# Fitting a nanobody to a ribosomal subunit interface protein

Acidic and basic side chains lie close together on this target, a ribosomal subunit interface protein from the Parcubacteria group. A binder that covers them displaces water and must offer suitable partners in return. All structures and changes in binding described here come from computation, and none has been checked by measurement.

Target sequence: MRIEIKGTELVVTPALKEYIEKKFQPISRFVKRNEEQEGEKVLFVEVAKTTKHHRKGPIFYAEATLRLAKNILRAESVSSDLKSAIDQLKGVFKREVLRYKEKTDTRKKR

Starting nanobody (VHH): QVQLVESGGGLVQPGRSLRLSCAASGYNLMSFFMAWYRQAPGKQRELVASINTDGSTNYADSVKGRFTISRDNGKNTVYLQMNSLKPEDTAVYYCNVGVGRYWGQGTQVTVSS

A model of the two together, with the target as the first chain:
């Protein structure tokens, strides 16, 4: 699984890139079957900073999207701290991946 | 692409209550940061309430103690319970995900005698 990272209104430094990759790399094991059957998967991670919607300073937004053959898995998180937004996102996205696997395993008859 | 549908708006007297609902197709709303915004005539769109994926909430000062944002995981729906409504709450209310990225069409709330 390859990880592509985008920053919006913030710079994706090498340190931030490494942090995101280390956080999300463990999720690759849950999509191994999809990769065997459908080809390499790309996890798209966006991180953003905004002040438009909060009077107490910036809020940080993080989003993960994974396109599978018949499904799109997506989650997002918001926090006053960028690393916290990323940590929450990983937890939420992992839950979404596991929910998908449970549904797919139930649907498969073979 | 996320498609959002709001419902529950209407015309009510001051002091009454309404519950707004936001539903989405194709995505699990429990995996999203969700917000309610409102826009009164001649004013900018403003944040009313938000709920994060961990269940933590935030409210505009003007609605604290009167409005409650919540989720129903079984129905894939987010609610805004609006109690003790005032004429100042008159606006179009919008459901939002993606921090301004995806919007519903809005539902009108009018608080008038």

Residues are numbered sequentially along each chain, not by an antibody scheme. Each trial is compared with the working design, the best so far. Initially this is the starting nanobody, which has no reliably modelled binding position.

## Trial 1

What does T53Q do in the binder's CDR2 loop, where threonine has no dependable contacts yet?

Prediction: The variant scores below the starting design and is dropped. Its placement is also uncertain, so contacts cannot explain the difference.

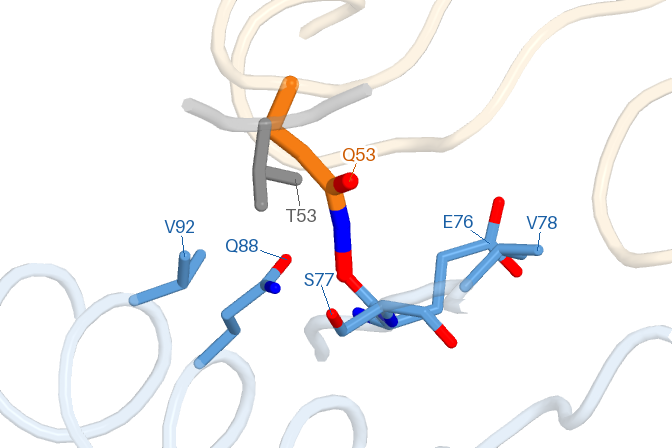
T53Q near target E76, S77, V78, Q88 and V92, with the old side chain gray, the new one orange and target residues blue. The close-ups each come from a single predicted structure, whose polar contacts are dashed; the text follows the consensus of the predictions, so the two can differ.

## Trial 2

How does N52T fare next door, where the binder's asparagine likewise has no established partner?

Prediction: Predicted binding is reduced. The nanobody still finds no settled position, leaving the cause unclear, and N52 stays.

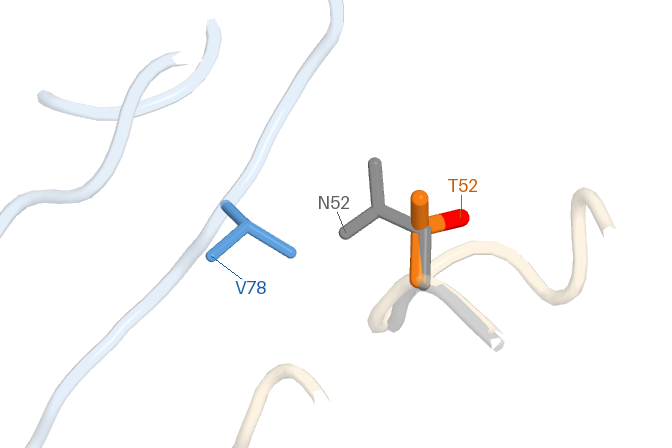
N52T near target V78, with the old binder overlaid on the new pose.

## Trial 3

What follows from M30D, which puts a negative charge in place of a CDR1 methionine with no assignable contacts?

Prediction: Predicted binding is improved, and M30D enters the working design. A credible complex appears, in which binder D30 forms salt bridges with target R95 and R99 and a backbone hydrogen bond to R95. Pairing with these helix arginines probably anchors the loop, despite the like charge of target E96 nearby.

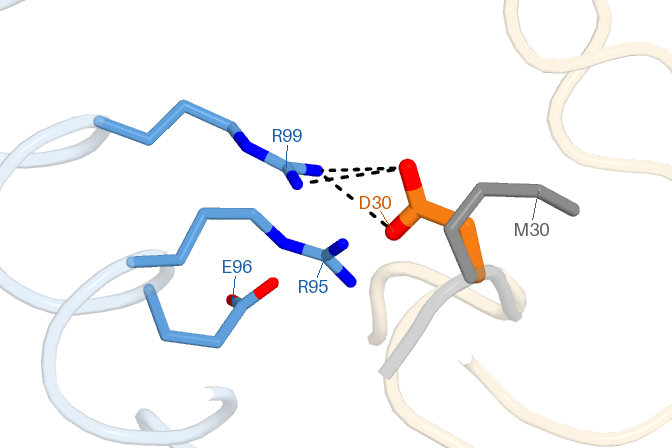
M30D with target R95, E96 and R99.

## Trial 4

What if F32L, F33V and Y102L shrink three binder aromatics together? In CDR1, F32 rests against target R74 and E76, while F33 touches V78 and hydrogen-bonds through its backbone to E76. In CDR3, Y102 hydrogen-bonds to target R74.

Prediction: The variant is predicted to bind better, and all three substitutions are carried forward. L32 keeps the same partners, V33 adds packing against target E76 and S77, and L102 has no lasting contact. Binder N52 now meets target V78, and binder T53 bonds to the E76 backbone, though binder S31 leaves target A75. Smaller side chains may seat the loops better, but this trial cannot apportion credit.

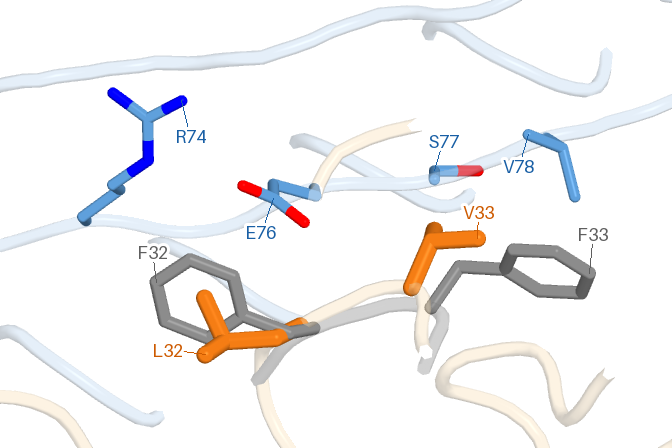
F33V and F32L with target R74, E76, S77 and V78.

## Trial 5

Does V33F matter, given that the binder's valine lies against target E76, S77 and V78?

Prediction: Predicted binding is essentially unchanged, so V33 stays. The restored phenylalanine packs against target H53 and V78, and binder S31 regains target A75. Both residues make the backbone hydrogen bond to E76, which may matter more than side-chain size.

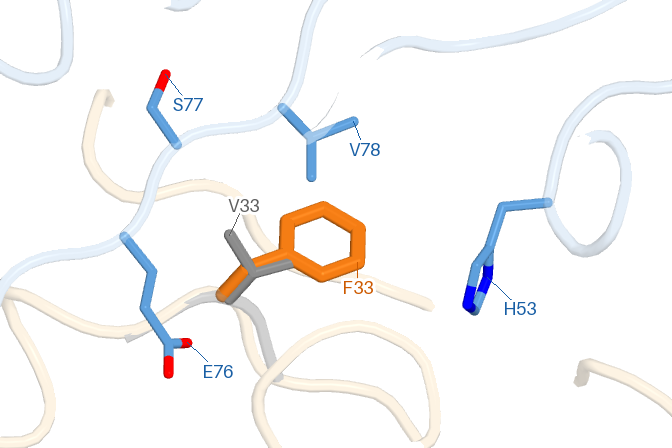
V33F with target H53, E76, S77 and V78.

## Trial 6

What is the effect of R101L in CDR3, where the arginine forms salt bridges with target E46 and E63 and leans on Y61?

Prediction: The substitution is computed to be strongly unfavorable and is discarded. The complex is no longer well defined. Leucine cannot pair with either glutamate, so a second charged anchor has probably been removed.

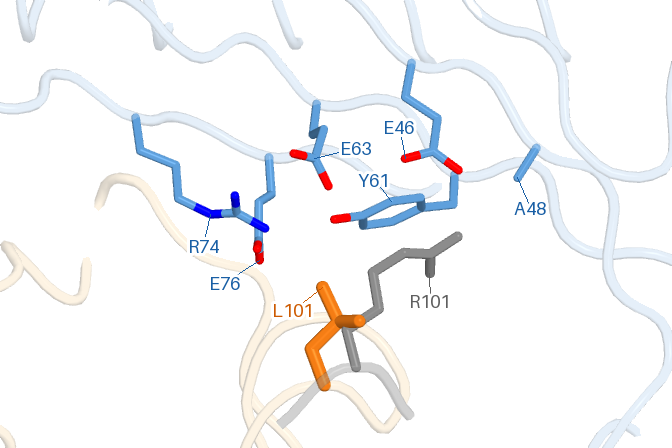
R101L with target E46, E63 and Y61.

## Trial 7

What happens when L102Y restores the original tyrosine, replacing a binder leucine that makes no consistent contact?

Prediction: The variant scores above the working design and replaces it. Y102 only grazes target R74; binder V99 gains target T50, while binder Y27 loses target I72. These small shifts do not clearly explain the gain. With trial 5, the result suggests that F32L supplied the benefit in trial 4.

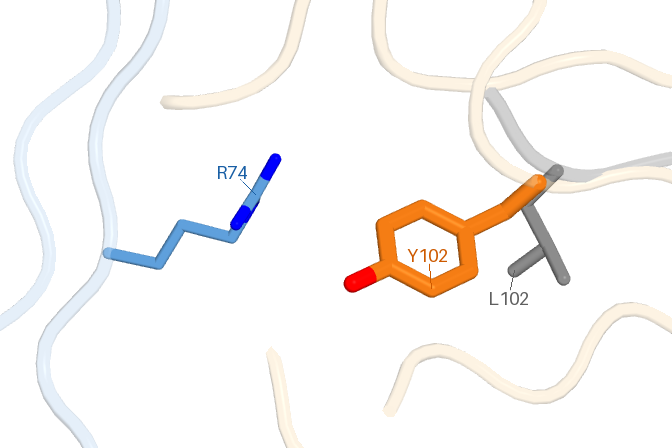
L102Y with target R74.

## Trial 8

How do Y27H, L32I and Y102V act together? Binder Y27 and L32 both lie against target R74, L32 also meets E76, and Y102 brushes R74.

Prediction: Predicted binding is greatly reduced, and the set is dropped. H27 still reaches R74, but I32 keeps only E76 and V102 has no regular partner. Binder D30 adds packing on target R95, while hydrogen bonds from binder S31 to target E96 and binder G98 to target E76 disappear. The loops may sit less snugly, though no single substitution can be blamed.

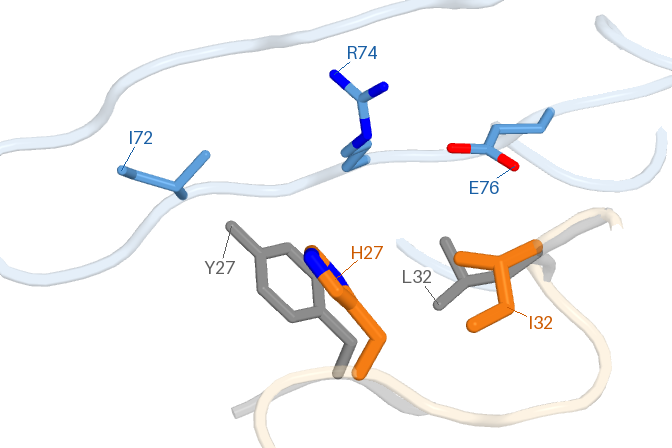
L32I and Y27H with target I72, R74 and E76.

## Trial 9

What does L32D do, placing an acid where the binder's leucine touches target R74 and E76?

Prediction: This variant is predicted to bind far worse, and L32 stays. No dependable pose remains. Aspartate might attract R74, but it would also face E76, and it probably cannot replace leucine's packing along the nonpolar stems of both.

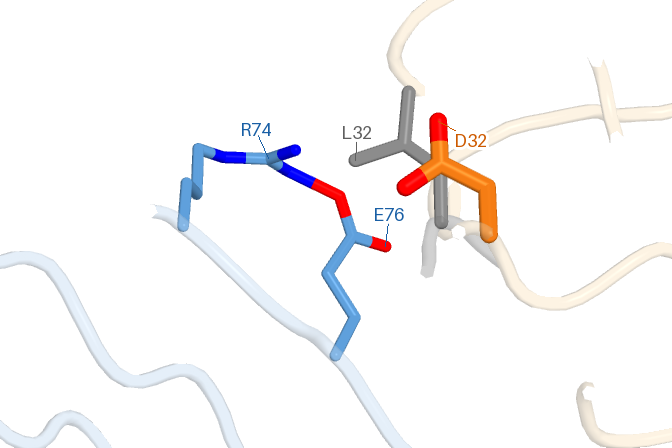
L32D with target R74 and E76.

## Trial 10

And L32M, which offers target R74 and E76 a different hydrophobic binder side chain in place of leucine?

Prediction: It scores far below the working design and is set aside. Methionine makes only glancing contact with either residue. Binder N52 loses its packing and hydrogen bond with target V78, and binder G98 its bond to E76. Leucine's branched shape seems to count, beyond hydrophobicity alone.

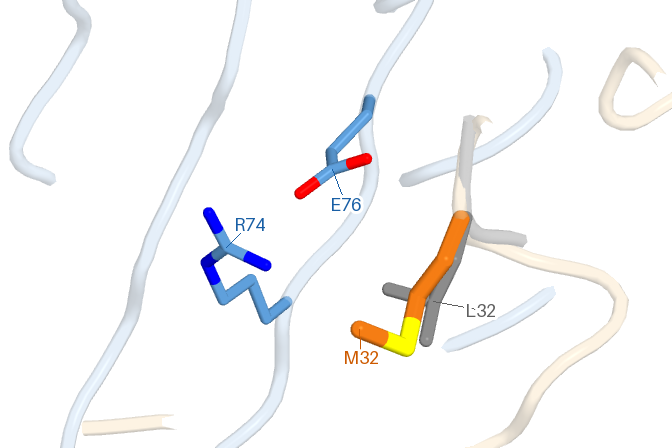
L32M with target R74 and E76.

## Trial 11

What comes of combining Y27R, L32I and N52G? Binder Y27 and L32 share target R74, L32 also touches E76, and N52 packs against target V78 and hydrogen-bonds to its backbone.

Prediction: The combination is computed to be highly unfavorable and is not kept. The nanobody's placement becomes uncertain. R27 could repel R74, isoleucine alters the packing shape, and glycine removes the amide, so any of them might contribute.

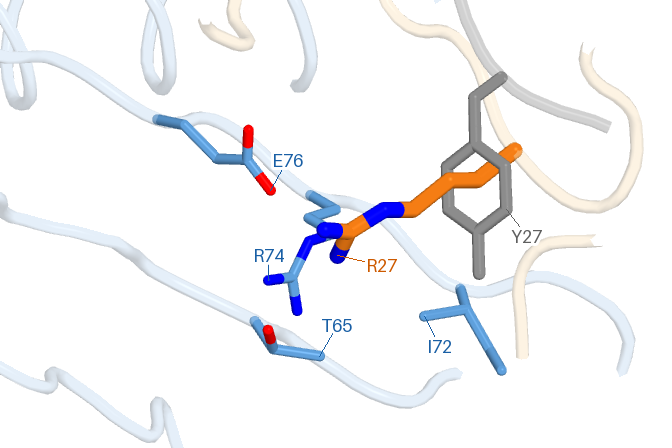
Y27R near target I72, R74 and E76, with the variant overlaid on the earlier pose.

## Trial 12

What does S31R change in CDR1? The binder's serine bonds backbone to backbone with target E76, and both touches and hydrogen-bonds to target E96.

Prediction: Predicted binding is sharply reduced, so S31 remains. The variant cannot be placed with confidence. Serine bridges a target strand and helix, a space probably too tight for arginine, whose charge may also oppose the target's nearby arginines.

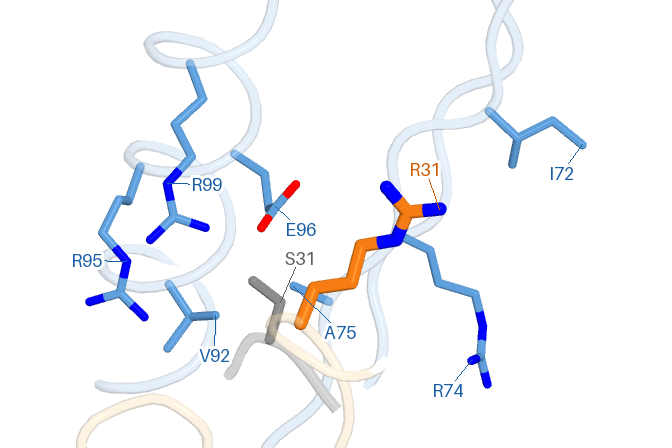
S31R among target R74, A75, V92, R95, E96 and R99.

## Trial 13

How does V99Y fare in CDR3, where the binder's valine sits against target T50 and Y61?

Prediction: The variant is predicted to bind worse, and V99 is retained. Tyrosine keeps both partners and adds target I59 and V78. Binder N28 gains target R99, but binder N52 stops packing against V78. The larger ring may disturb the neighboring fit enough to outweigh its extra contacts.

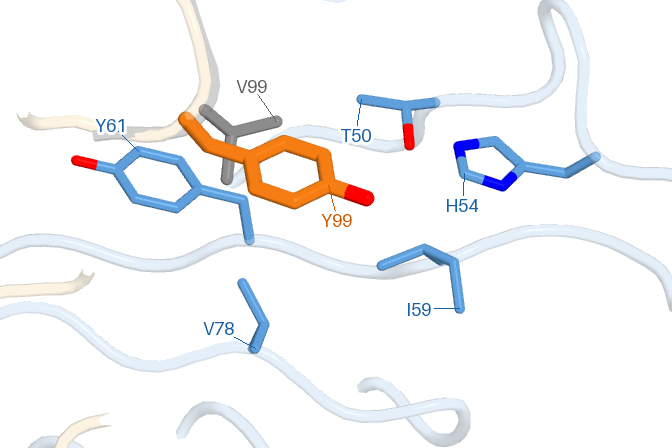
V99Y with target T50, I59, Y61 and V78.

## Trial 14

What about S31R, D54N and R101T together? Binder S31 bonds to target E76 and E96, D54 in CDR2 skims target Q88, and R101 pairs with target E46 and E63.

Prediction: The variant scores well below the working design, by a large margin, and is dropped. It has no convincing pose. S31R was already costly alone, and threonine, like leucine earlier, removes the charge at binder position 101. The effect of D54N cannot be separated.

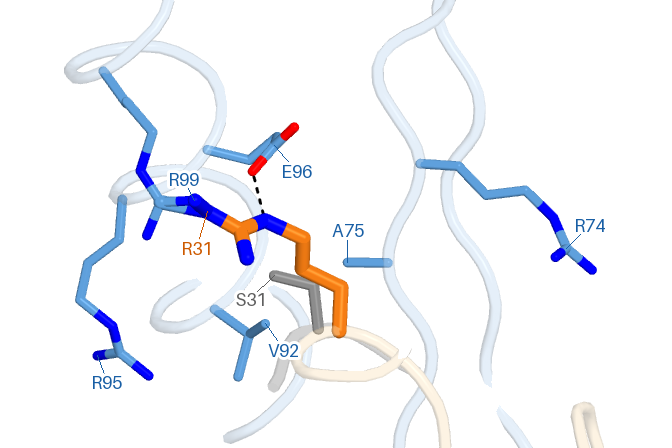
S31R near target R74, V92, R95, E96 and R99.

## Trial 15

What results from Y27F, T53D and G98D? Binder Y27 rests on target R74, T53 hydrogen-bonds to the backbone of target E76, and G98 in CDR3 bonds to E76 through its own backbone.

Prediction: Predicted binding is greatly reduced, and none is adopted. The interface can no longer be modelled reliably. Two new acids near E76 plausibly cause repulsion, although the three substitutions are not tested separately.

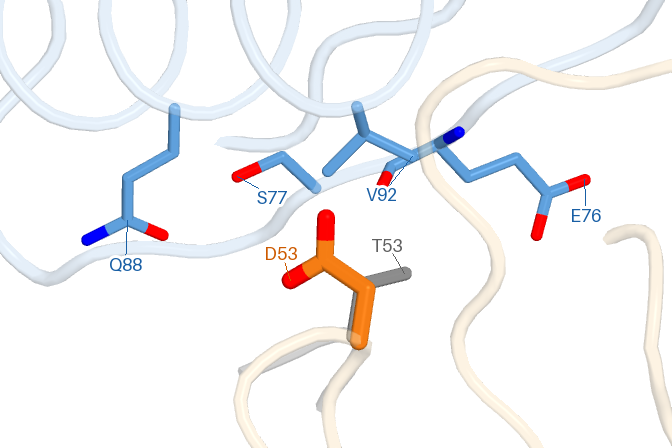
T53D near target E76, S77, Q88 and V92, with the variant overlaid on the earlier pose.

## Trial 16

How does the binder respond to D30Y, V99I and Y102Q? D30 pairs with target R95 and R99, V99 touches target T50 and Y61, and Y102 lightly meets target R74.

Prediction: The set is computed to be very unfavorable and is discarded. Y30 keeps the backbone bond to R95 but neither salt bridge, I99 trades T50 for target V78, and Q102 makes no stable contact. Binder Y27 and S31 find new contacts along the target strand, but the links from binder S31 to E96, L32 to R74 and G98 to E76 vanish. The missing salt bridges are a likely, though unisolated, cause.

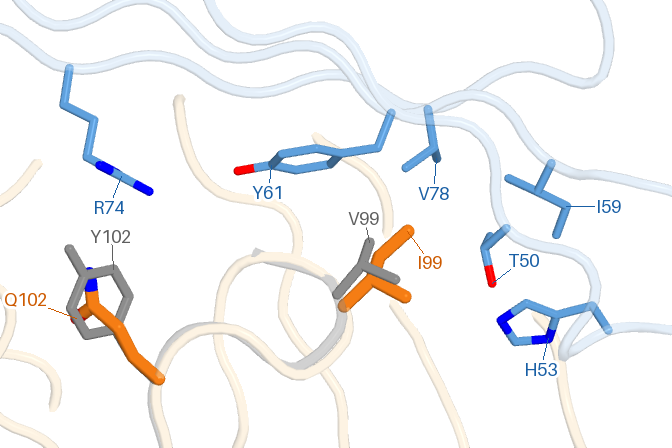
V99I and Y102Q with target T50, Y61, R74 and V78.

## Trial 17

What do D30G, S31Y and T53N do jointly? Binder D30 engages target R95 and R99, S31 links target E76 and E96, and T53 bonds to the E76 backbone.

Prediction: The variant is predicted to bind much worse, leaving the working design as it is. No trustworthy complex emerges. Glycine gives up the negative charge and tyrosine may crowd the serine's space, while the part played by T53N is unknown.

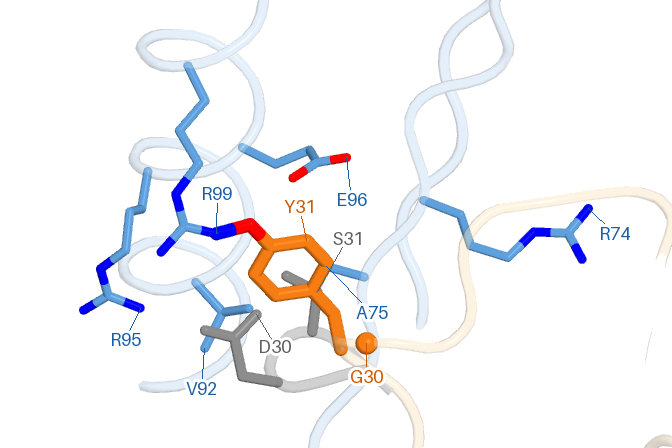
S31Y and D30G near target R74, V92, R95, E96 and R99.

## Trial 18

What is the result of S31Q, T53V and D54Y? Binder S31 hydrogen-bonds to target E76 and E96, T53 to the E76 backbone, and D54 just reaches target Q88.

Prediction: This variant scores far below the working design and is not carried forward. Its binding position is unresolved. Position 31 again grows larger, and valine lacks threonine's hydrogen-bonding hydroxyl; both are plausible costs, and D54Y may add its own.

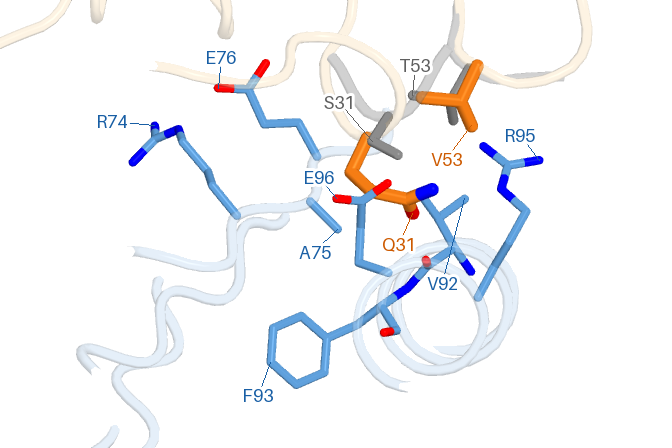
S31Q and T53V near target E76, V92, R95 and E96, with the variant overlaid on the earlier pose.

## Trial 19

What does G98T do, adding a side chain where the binder's glycine makes a backbone hydrogen bond to target E76?

Prediction: Predicted binding is severely reduced, so G98 stays. Threonine packs against target Y61, but the bond to E76 is gone. A side chain here probably blocks the close approach or backbone shape that glycine allows.

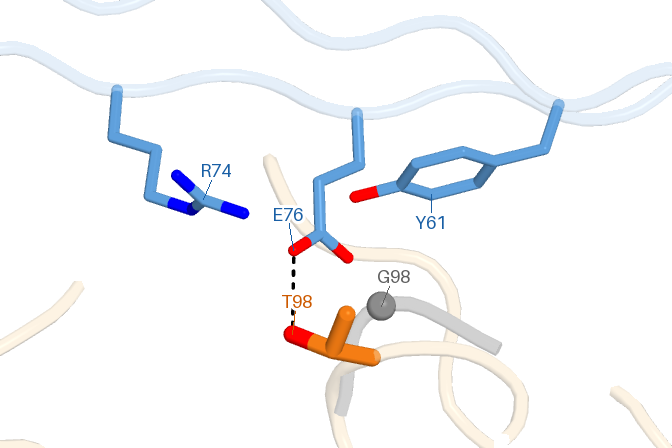
G98T with target Y61, R74 and E76.

## What the target wants from a binder

The best design overall comes from trial 7 and carries M30D, F32L and F33V. It is predicted to bind far better than the starting nanobody, with a confidently modelled interface.

Final sequence: QVQLVESGGGLVQPGRSLRLSCAASGYNLDSLVMAWYRQAPGKQRELVASINTDGSTNYADSVKGRFTISRDNGKNTVYLQMNSLKPEDTAVYYCNVGVGRYWGQGTQVTVSS

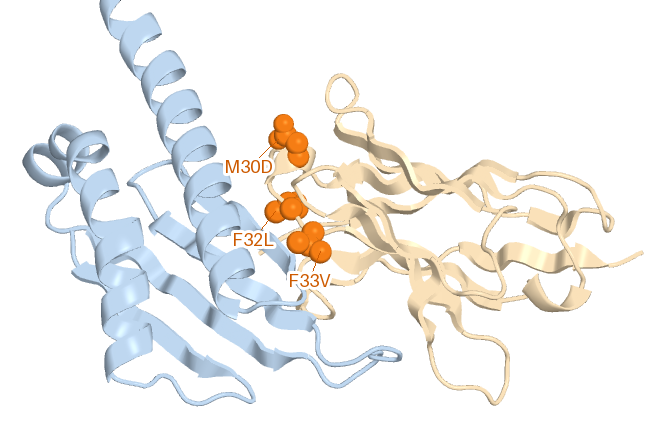
The final complex, with the target pale blue, the binder pale orange and side chains that differ from the start as orange spheres.

The predictions favor two charged anchors: an acid at binder position 30 facing target R95 and R99, and arginine at binder position 101 facing target E46 and E63.

Between them, they favor a close fit around target E76, which receives hydrogen bonds from binder S31, V33, T53 and G98. That means a small serine at 31, glycine at 98, and leucine at 32 against target R74 and E76. Position 33 accepts valine or phenylalanine, while valine is preferred at 99 and tyrosine at 102. Binder Y27, N28 and N52 complete the modelled interface at target R74, E96 and V78, respectively.

The predictions argue against neutralizing either anchor, enlarging binder positions 31, 98 or 99, exchanging L32 even for a similar side chain, and adding acids beside target E76.